# Mutating a nanobody against a dynein light chain

The target was a dynein light chain from Steinernema, possibly a single domain of it.

Target sequence: MARFFESTRNLAGAEIEVKKVHMDSETRRAVTETVAESLHELPRVDFYRELSRRIKSTMDRRFGSPWHCVVGERFACNTSNDGHGYIHLKVGPYLHVIVYKTSPGPPKRTSANDKSKH

Starting nanobody: QVQLVETGGGLVQAGGSLRLSCAASGSTSDIFAMGWFRQAPGKEREFVATISWRGGSTYYADSVKGRFTISRDNGKNMVYLQMHSLKPEDTAIYYCAAEGLTYGGGIYIREYWGQGTQVTVSS

Backbone model:
Amino acid sequence: MARFFESTRNLAGAEIEVKKVHMDSETRRAVTETVAESLHELPRVDFYRELSRRIKSTMDRRFGSPWHCVVGERFACNTSNDGHGYIHLKVGPYLHVIVYKTSPGPPKRTSANDKSKH
Amino acid sequence: QVQLVETGGGLVQAGGSLRLSCAASGSTSDIFAMGWFRQAPGKEREFVATISWRGGSTYYADSVKGRFTISRDNGKNMVYLQMHSLKPEDTAIYYCAAEGLTYGGGIYIREYWGQGTQVTVSS
């Protein structure tokens, strides 16, 4: 299977358009590279699920968690995100990828008396 | 601006082995995949093998699985195609190819091609 030039997923010459971004340039390049390499590597089956998983996993590993990724052709999305960690990419004519960071979860619980006691 | 140069082609008897090399130069830091294609006389160019740059995943055409191995040397921007158990039908011009990102007024996925190296397998 020739992933470079498959007619259904041949992305040679495709534009990666930045639709919206609040992210430093180094992190932006990392997201873009991750998307491009994942498009090359991933099998056709469950492609969107695996693409989102790989992007999130890569970003968590490289930049610390938690990152999130939404992939699709038609969707609406509204997020509460870290003001310095959001990007929306359009790859070719149909593929949309949103990658964003949220604040880490609450710190380790130091209160033993949460309201669930009693 | 990526240039690809293939070496290692030649004449070999059926059942023999040959190793092709591809050197990438220029703006290579944005390459994310490399691979090999081949074209026999009077036929369309066909996929042979590909390797992803960071993940190292490899893929092969069915006609070469088990006989050909693609590998890379990350430190030297080199990709190799080790060919074993060669058959006359493997006779073709073998092209190195790469995919990369370009940055400028927009971000684009680009493909680059080498000039090709002839492999001839005699009966």

The target's site combined an N-terminal stretch, from about Phe4 to Val18, with a helical face bearing Thr32, Ala36, His40 and the acidic Glu33, Glu37 and Glu41. Numbering runs sequentially along each chain, without an antibody scheme. Nothing was measured in a lab: every structure and effect here is a computer prediction.

## Mutant 1

Phe32 to Thr (CDR1), Gly55 to Ser (CDR2) and Tyr103 to Phe (CDR3) lowered predicted affinity relative to the starting design, the first baseline. No reliable binding pose emerged. Phe32 had covered the target's Ala36, Glu37 and His40, a patch threonine may be too small to span.

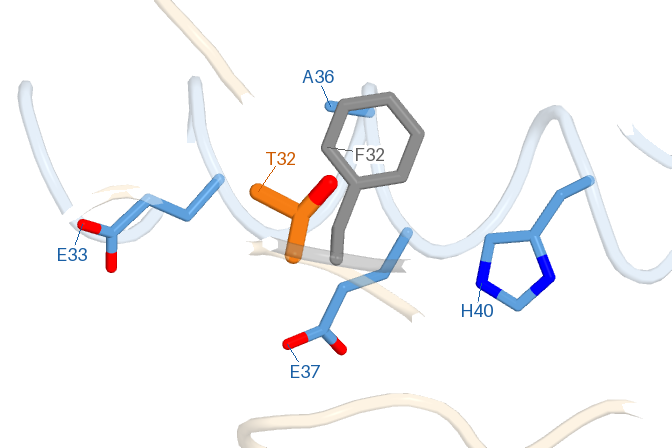
Phe32 to Thr near Glu33, Ala36, Glu37 and His40, with the old side chain gray, the new one orange and target residues blue. Here and below, any dashes link polar atoms that lie close in one sampled model; only those that persist from model to model count as bonds in the text.

## Mutant 2

With Asp30 to Ile, Phe32 to Pro and Ala33 to Asn, all in CDR1, predicted affinity was far lower and the pose uncertain. Removing Asp30's charge near the target's Glu33 might have eased repulsion, but the other two mutations altered residues resting on its His40.

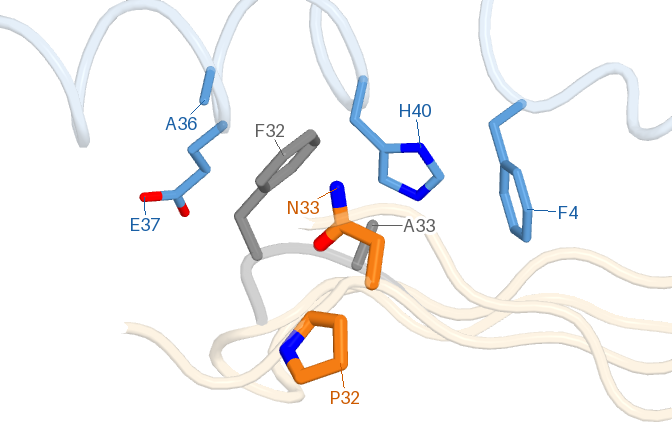
Phe32 to Pro and Ala33 to Asn beside target Ala36, Glu37 and His40.

## Mutant 3

Ser52 to Asn and Gly55 to Ser in CDR2, plus Tyr108 to Phe in CDR3, left predicted affinity about the same. Asn52 kept the hydrogen bond to the target's Glu41, and Phe108 still lay against its Glu15. Two backbone hydrogen bonds to target Glu37 disappeared. The baseline stayed.

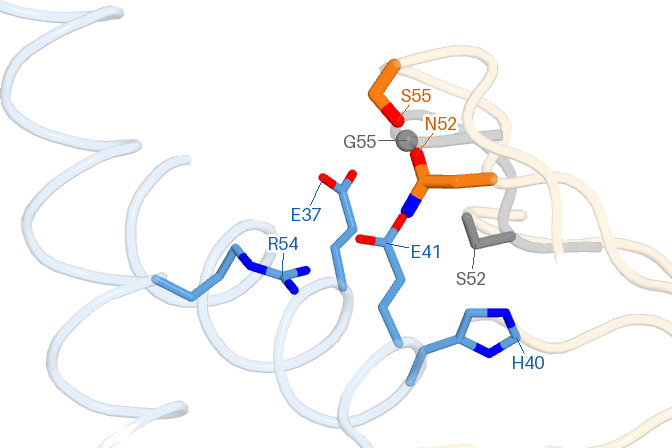
Ser52 to Asn and Gly55 to Ser near target Glu37 and Glu41.

## Mutant 4

Predicted affinity fell sharply with Phe32 to Trp and Ser52 to Thr. Both original residues had touched the target's Glu37. Larger replacements may have crowded that helix, though no dependable pose was available to check.

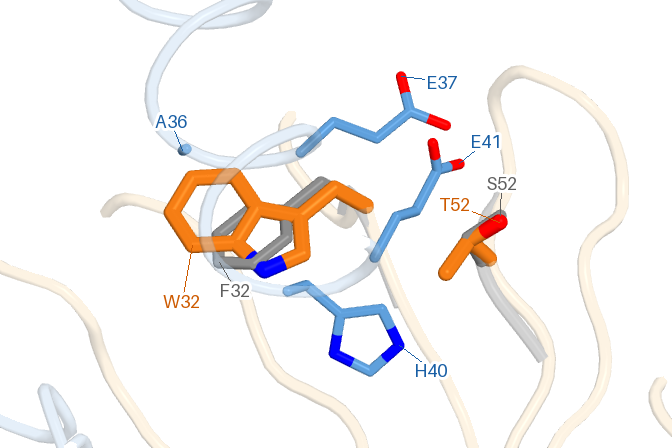
Phe32 to Trp and Ser52 to Thr, overlaid on the baseline pose, near target Ala36, Glu37, His40 and Glu41.

## Mutant 5

Ala33 to Thr alone made predicted affinity much lower. The alanine had sat against the target's His40, where a hydroxyl could be awkward to bury, but the mutant could not be placed reliably.

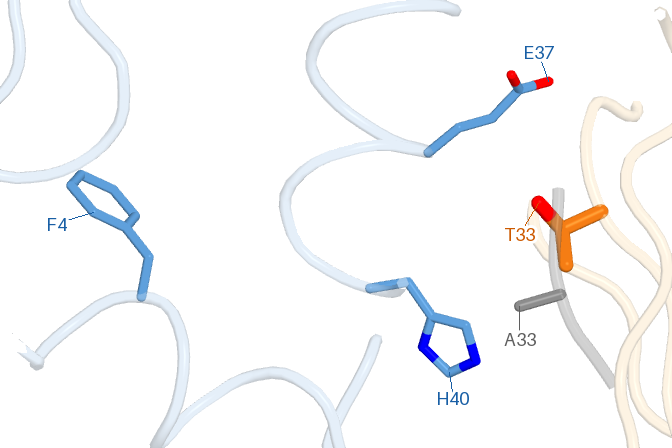
Ala33 to Thr beside target Phe4, Glu37 and His40.

## Mutant 6

Tyr59 to Ala (CDR2), with Tyr108 to Gln and Ile109 to Leu (CDR3), gave far lower predicted affinity and no trustworthy pose. The original residues had leaned on the target's Glu41, Glu15 and Ile16, respectively, so three contacts were at risk together.

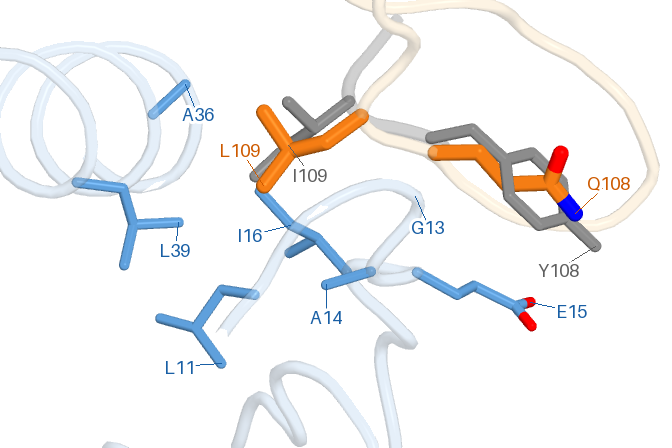
Tyr108 to Gln and Ile109 to Leu along target Gly13, Ala14, Glu15 and Ile16.

## Mutant 7

Ser29 to Asn (CDR1) and Leu101 to Tyr (CDR3) cut predicted affinity steeply, leaving the pose unresolved. Ser29 had no lasting target contact, whereas Leu101 nestled against the target's Thr32, Glu33 and Ala36. A poorly fitting tyrosine is the likelier cause.

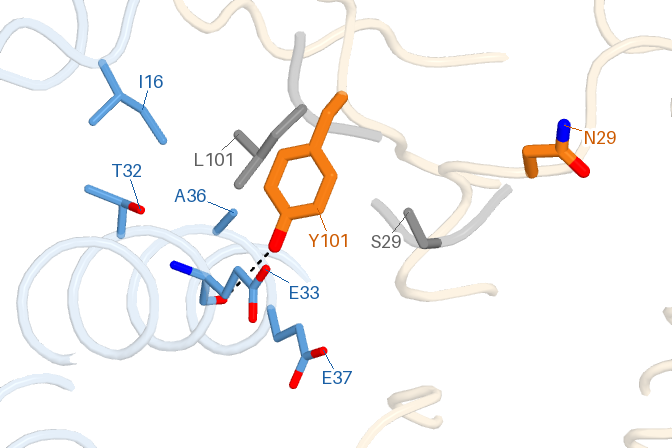
Leu101 to Tyr and Ser29 to Asn with target Thr32, Glu33 and Ala36.

## Mutant 8

Glu99 to Gly and Thr102 to Glu, both in CDR3, raised predicted affinity, and this mutant became the baseline. Glu99 had pressed on the target's Phe4, which glycine only grazed, while position 102 made no steady contact before or after. The binder's Phe32 and Ile109 now reached target Phe5, and its Glu111 reached Phe4. Removing a charged side chain may have let these rings settle.

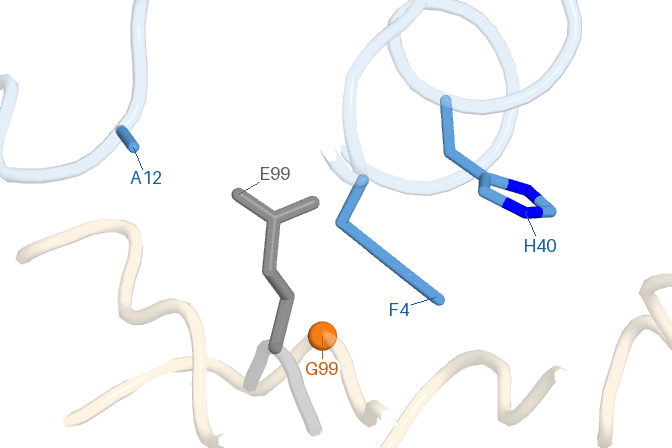
Glu99 to Gly near target Phe4, Ala12 and His40.

## Mutant 9

Predicted affinity was higher with Ala33 to Ile, Arg54 to Ser (CDR2) and Glu111 to His (CDR3), and all three joined the baseline. Ile33 lay against the target's His40 and Glu41, so Thr33's earlier trouble was probably not size alone. Ser54 gave up a salt bridge to target Glu33, but hydrogen-bonded to Glu37 and removed a positive charge near Arg62. His111 traded a hydrogen bond to the target's Phe4 backbone for one to His40. The credit cannot be divided among them.

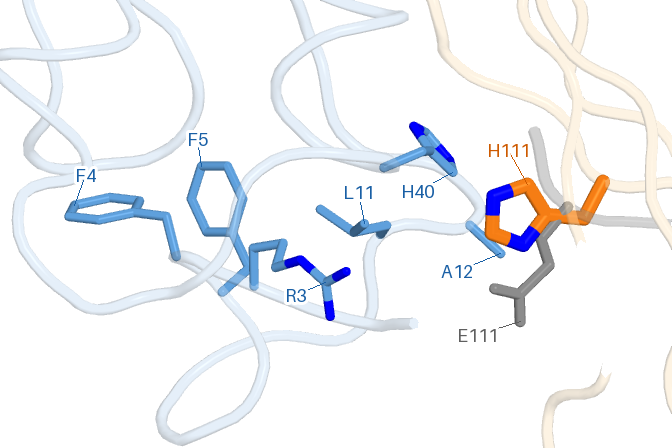
Glu111 to His among target Phe4, Leu11, Ala12 and His40.

## Mutant 10

Ile51 to Thr (CDR2) and His111 to Leu sent predicted affinity far lower, without a credible pose. Leucine cannot reproduce histidine's hydrogen bond to the target's His40. Ile51 had only brushed the target, but may have supported CDR2.

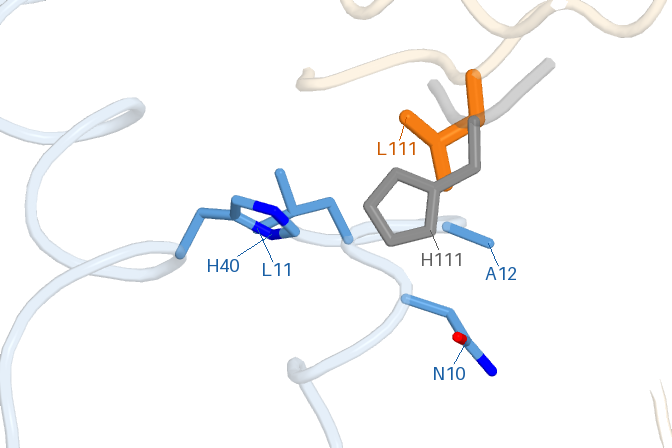
His111 to Leu beside target Leu11, Ala12 and His40.

## Mutant 11

In CDR3, Gly106 to Arg, Tyr108 to Arg and His111 to Ala lowered predicted affinity greatly. Both arginines formed salt bridges with the target's Glu15, and Arg106 also reached its Glu17. However, the pose shifted, and the binder's Ala111 and Phe32 lost contact with target His40. The new charge pairs apparently could not compensate.

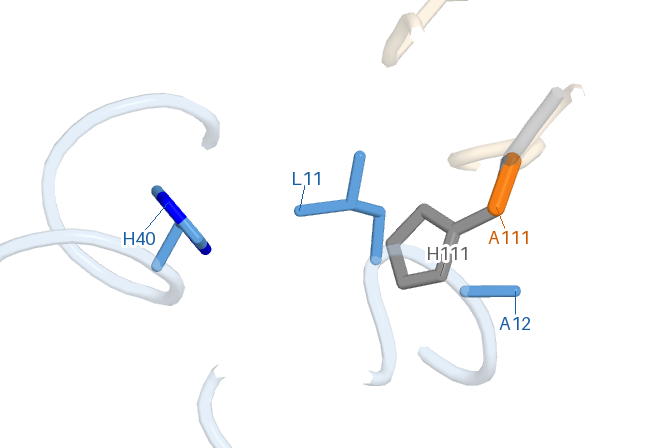
His111 to Ala beside target Leu11, Ala12 and His40.

## Mutant 12

Ser52 to Asp and Ile109 to Tyr produced much lower predicted affinity and an unreliable pose. Aspartate would put negative charge beside the target's Glu37 and Glu41. Tyrosine may also have been too bulky where Ile109 fitted against target Ile16 and His40.

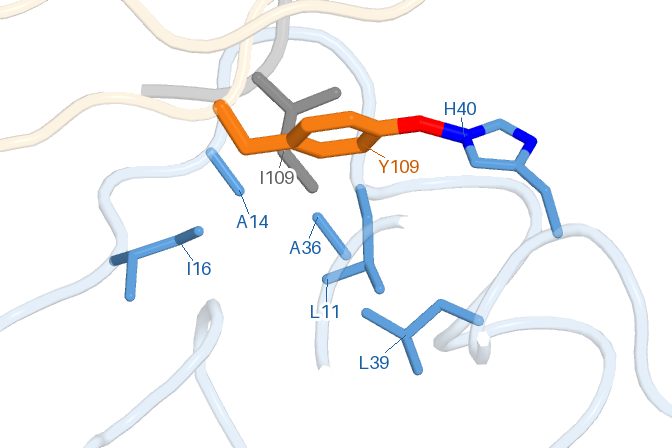
Ile109 to Tyr among target Ala14, Ile16, Ala36 and His40.

## Mutant 13

On its own, Gly106 to Arg gave higher predicted affinity and was carried into the baseline. Glycine had scarcely reached the target's Glu15, while arginine lay along it and formed a salt bridge. This suggests that mutant 11 suffered from its changes at 108, 111 or both.

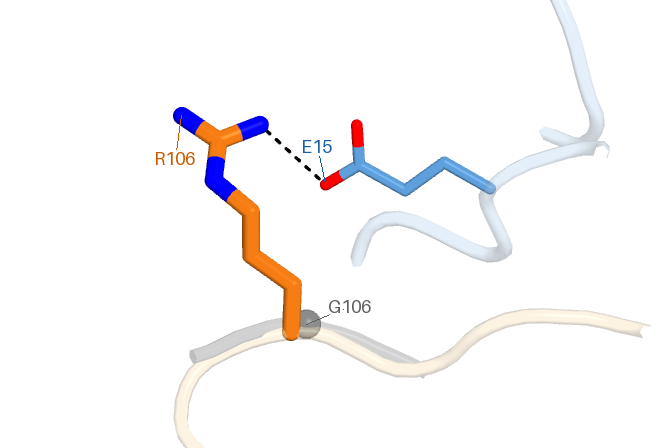
Gly106 to Arg next to target Glu15.

## Mutant 14

Predicted affinity barely moved with Tyr59 to Ile, Gly100 to Arg (CDR3) and Tyr108 to His, so the baseline stood. Ile59 and His108 kept their contacts with the target's Glu41 and Glu15, and Arg100 found no steady partner. Hydrogen bonds to target Arg54 and Gly13 were lost, perhaps offset by Arg106's added salt bridge to target Glu17.

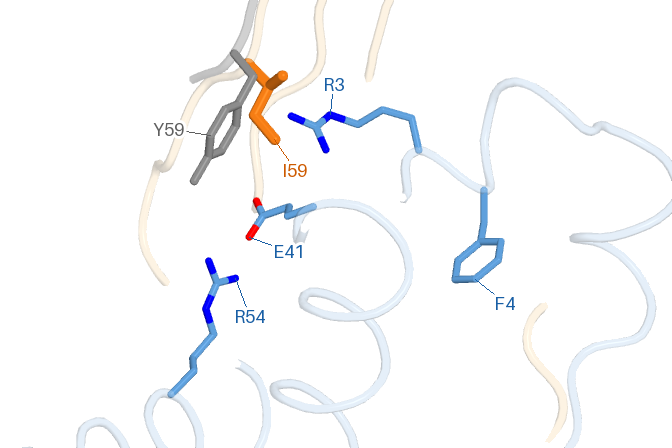
Tyr59 to Ile near target Arg3, Glu41 and Arg54.

## Mutant 15

After Ser57 to Met (CDR2) and Ile107 to Ser (CDR3), predicted affinity was far lower and the pose doubtful. Ser57 had been peripheral, but Ile107 had paired backbones with the target's Ile16 and packed against both it and Thr32. Serine probably left that nonpolar space unfilled.

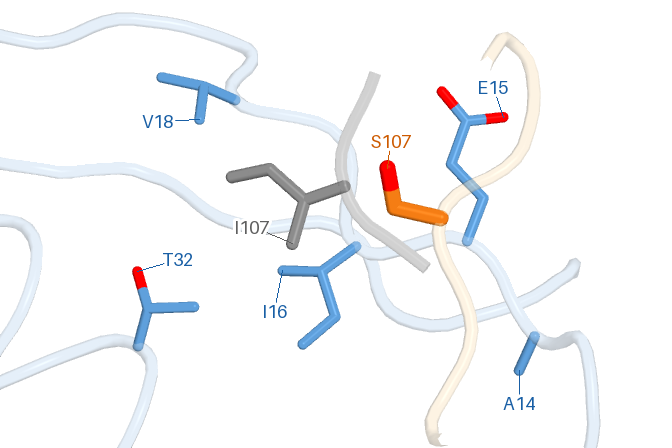
Ile107 to Ser, overlaid on the baseline pose, near target Ile16, Val18 and Thr32.

## Mutant 16

Ser54 to Asn made no appreciable difference to predicted affinity and was not kept. Asparagine retained the backbone hydrogen bond to the target's Glu37 and moved the side-chain one to Glu33, seemingly an even trade.

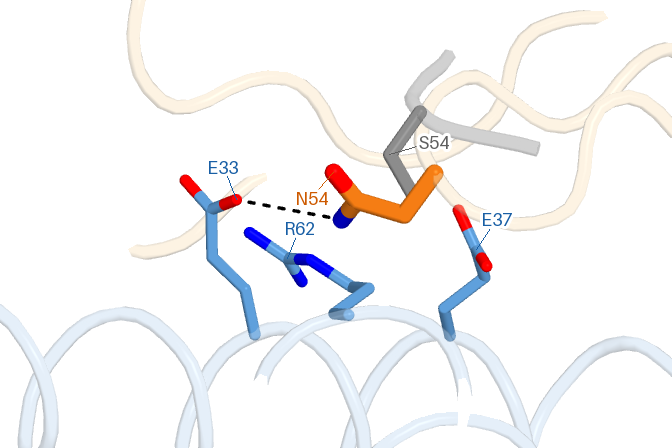
Ser54 to Asn among target Glu33, Glu37 and Arg62.

## Mutant 17

Tyr59 to Ile and Tyr108 to His held predicted affinity roughly level, and the baseline remained. Both still touched their target glutamates, Glu41 and Glu15. The result resembled mutant 14, implying that Arg100 had contributed little there.

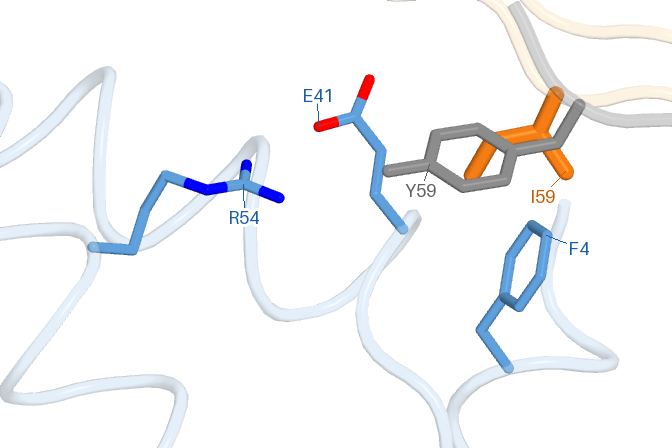
Tyr59 to Ile near target Phe4, Glu41 and Arg54.

## Mutant 18

Phe32 to Trp with Tyr108 to Arg left predicted affinity far lower, with no convincing pose. Tryptophan may have overfilled the target's Ala36, Glu37 and His40 patch, while arginine removed the ring against its Glu15. Each had appeared in an earlier weakened mutant, but neither was tested alone.

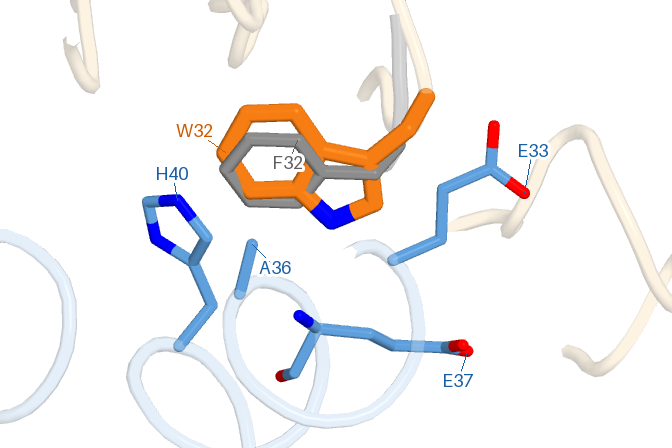
Phe32 to Trp beside target Ala36, Glu37 and His40.

## The best design

Mutant 13 finished best, carrying Ala33 to Ile, Arg54 to Ser, Glu99 to Gly, Thr102 to Glu, Gly106 to Arg and Glu111 to His. Its predicted affinity was far higher than the starting design's, though its modelled interface was only moderately confident.

Final nanobody: QVQLVETGGGLVQAGGSLRLSCAASGSTSDIFIMGWFRQAPGKEREFVATISWSGGSTYYADSVKGRFTISRDNGKNMVYLQMHSLKPEDTAIYYCAAGGLEYGGRIYIRHYWGQGTQVTVSS

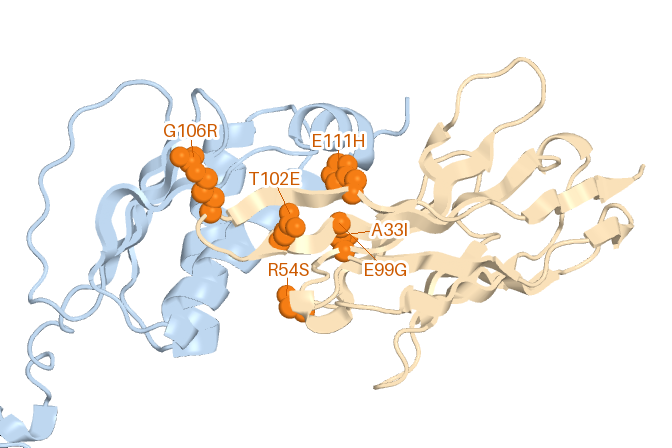
The final complex, with the target pale blue, the binder pale orange and mutated side chains as orange spheres.

## What this target wants

The predictions favor nonpolar side chains against the target's helix, supplied by the binder's Phe32, Ile33 and Leu101. The binder's Ile107 and Ile109 should pack on target Ile16 while their backbones hydrogen-bond to that stretch. Glycine at binder position 99 may leave room for the target's Phe4 and Phe5, which ended up against framework residues.

Around this core, they favor small, neutral hydrogen-bonding residues at binder positions 52 and 54, and histidine at 111 facing target His40. Arginine at 106, paired with target Glu15, was the only gain traced to one mutation. Position 108 tolerated other rings, and 59 tolerated isoleucine.

They argue against threonine at binder position 33 and, less certainly because these came in combinations, against replacing Phe32 or His111, enlarging 101 or 109, shrinking 107, removing the ring at 108 or putting an acid at 52.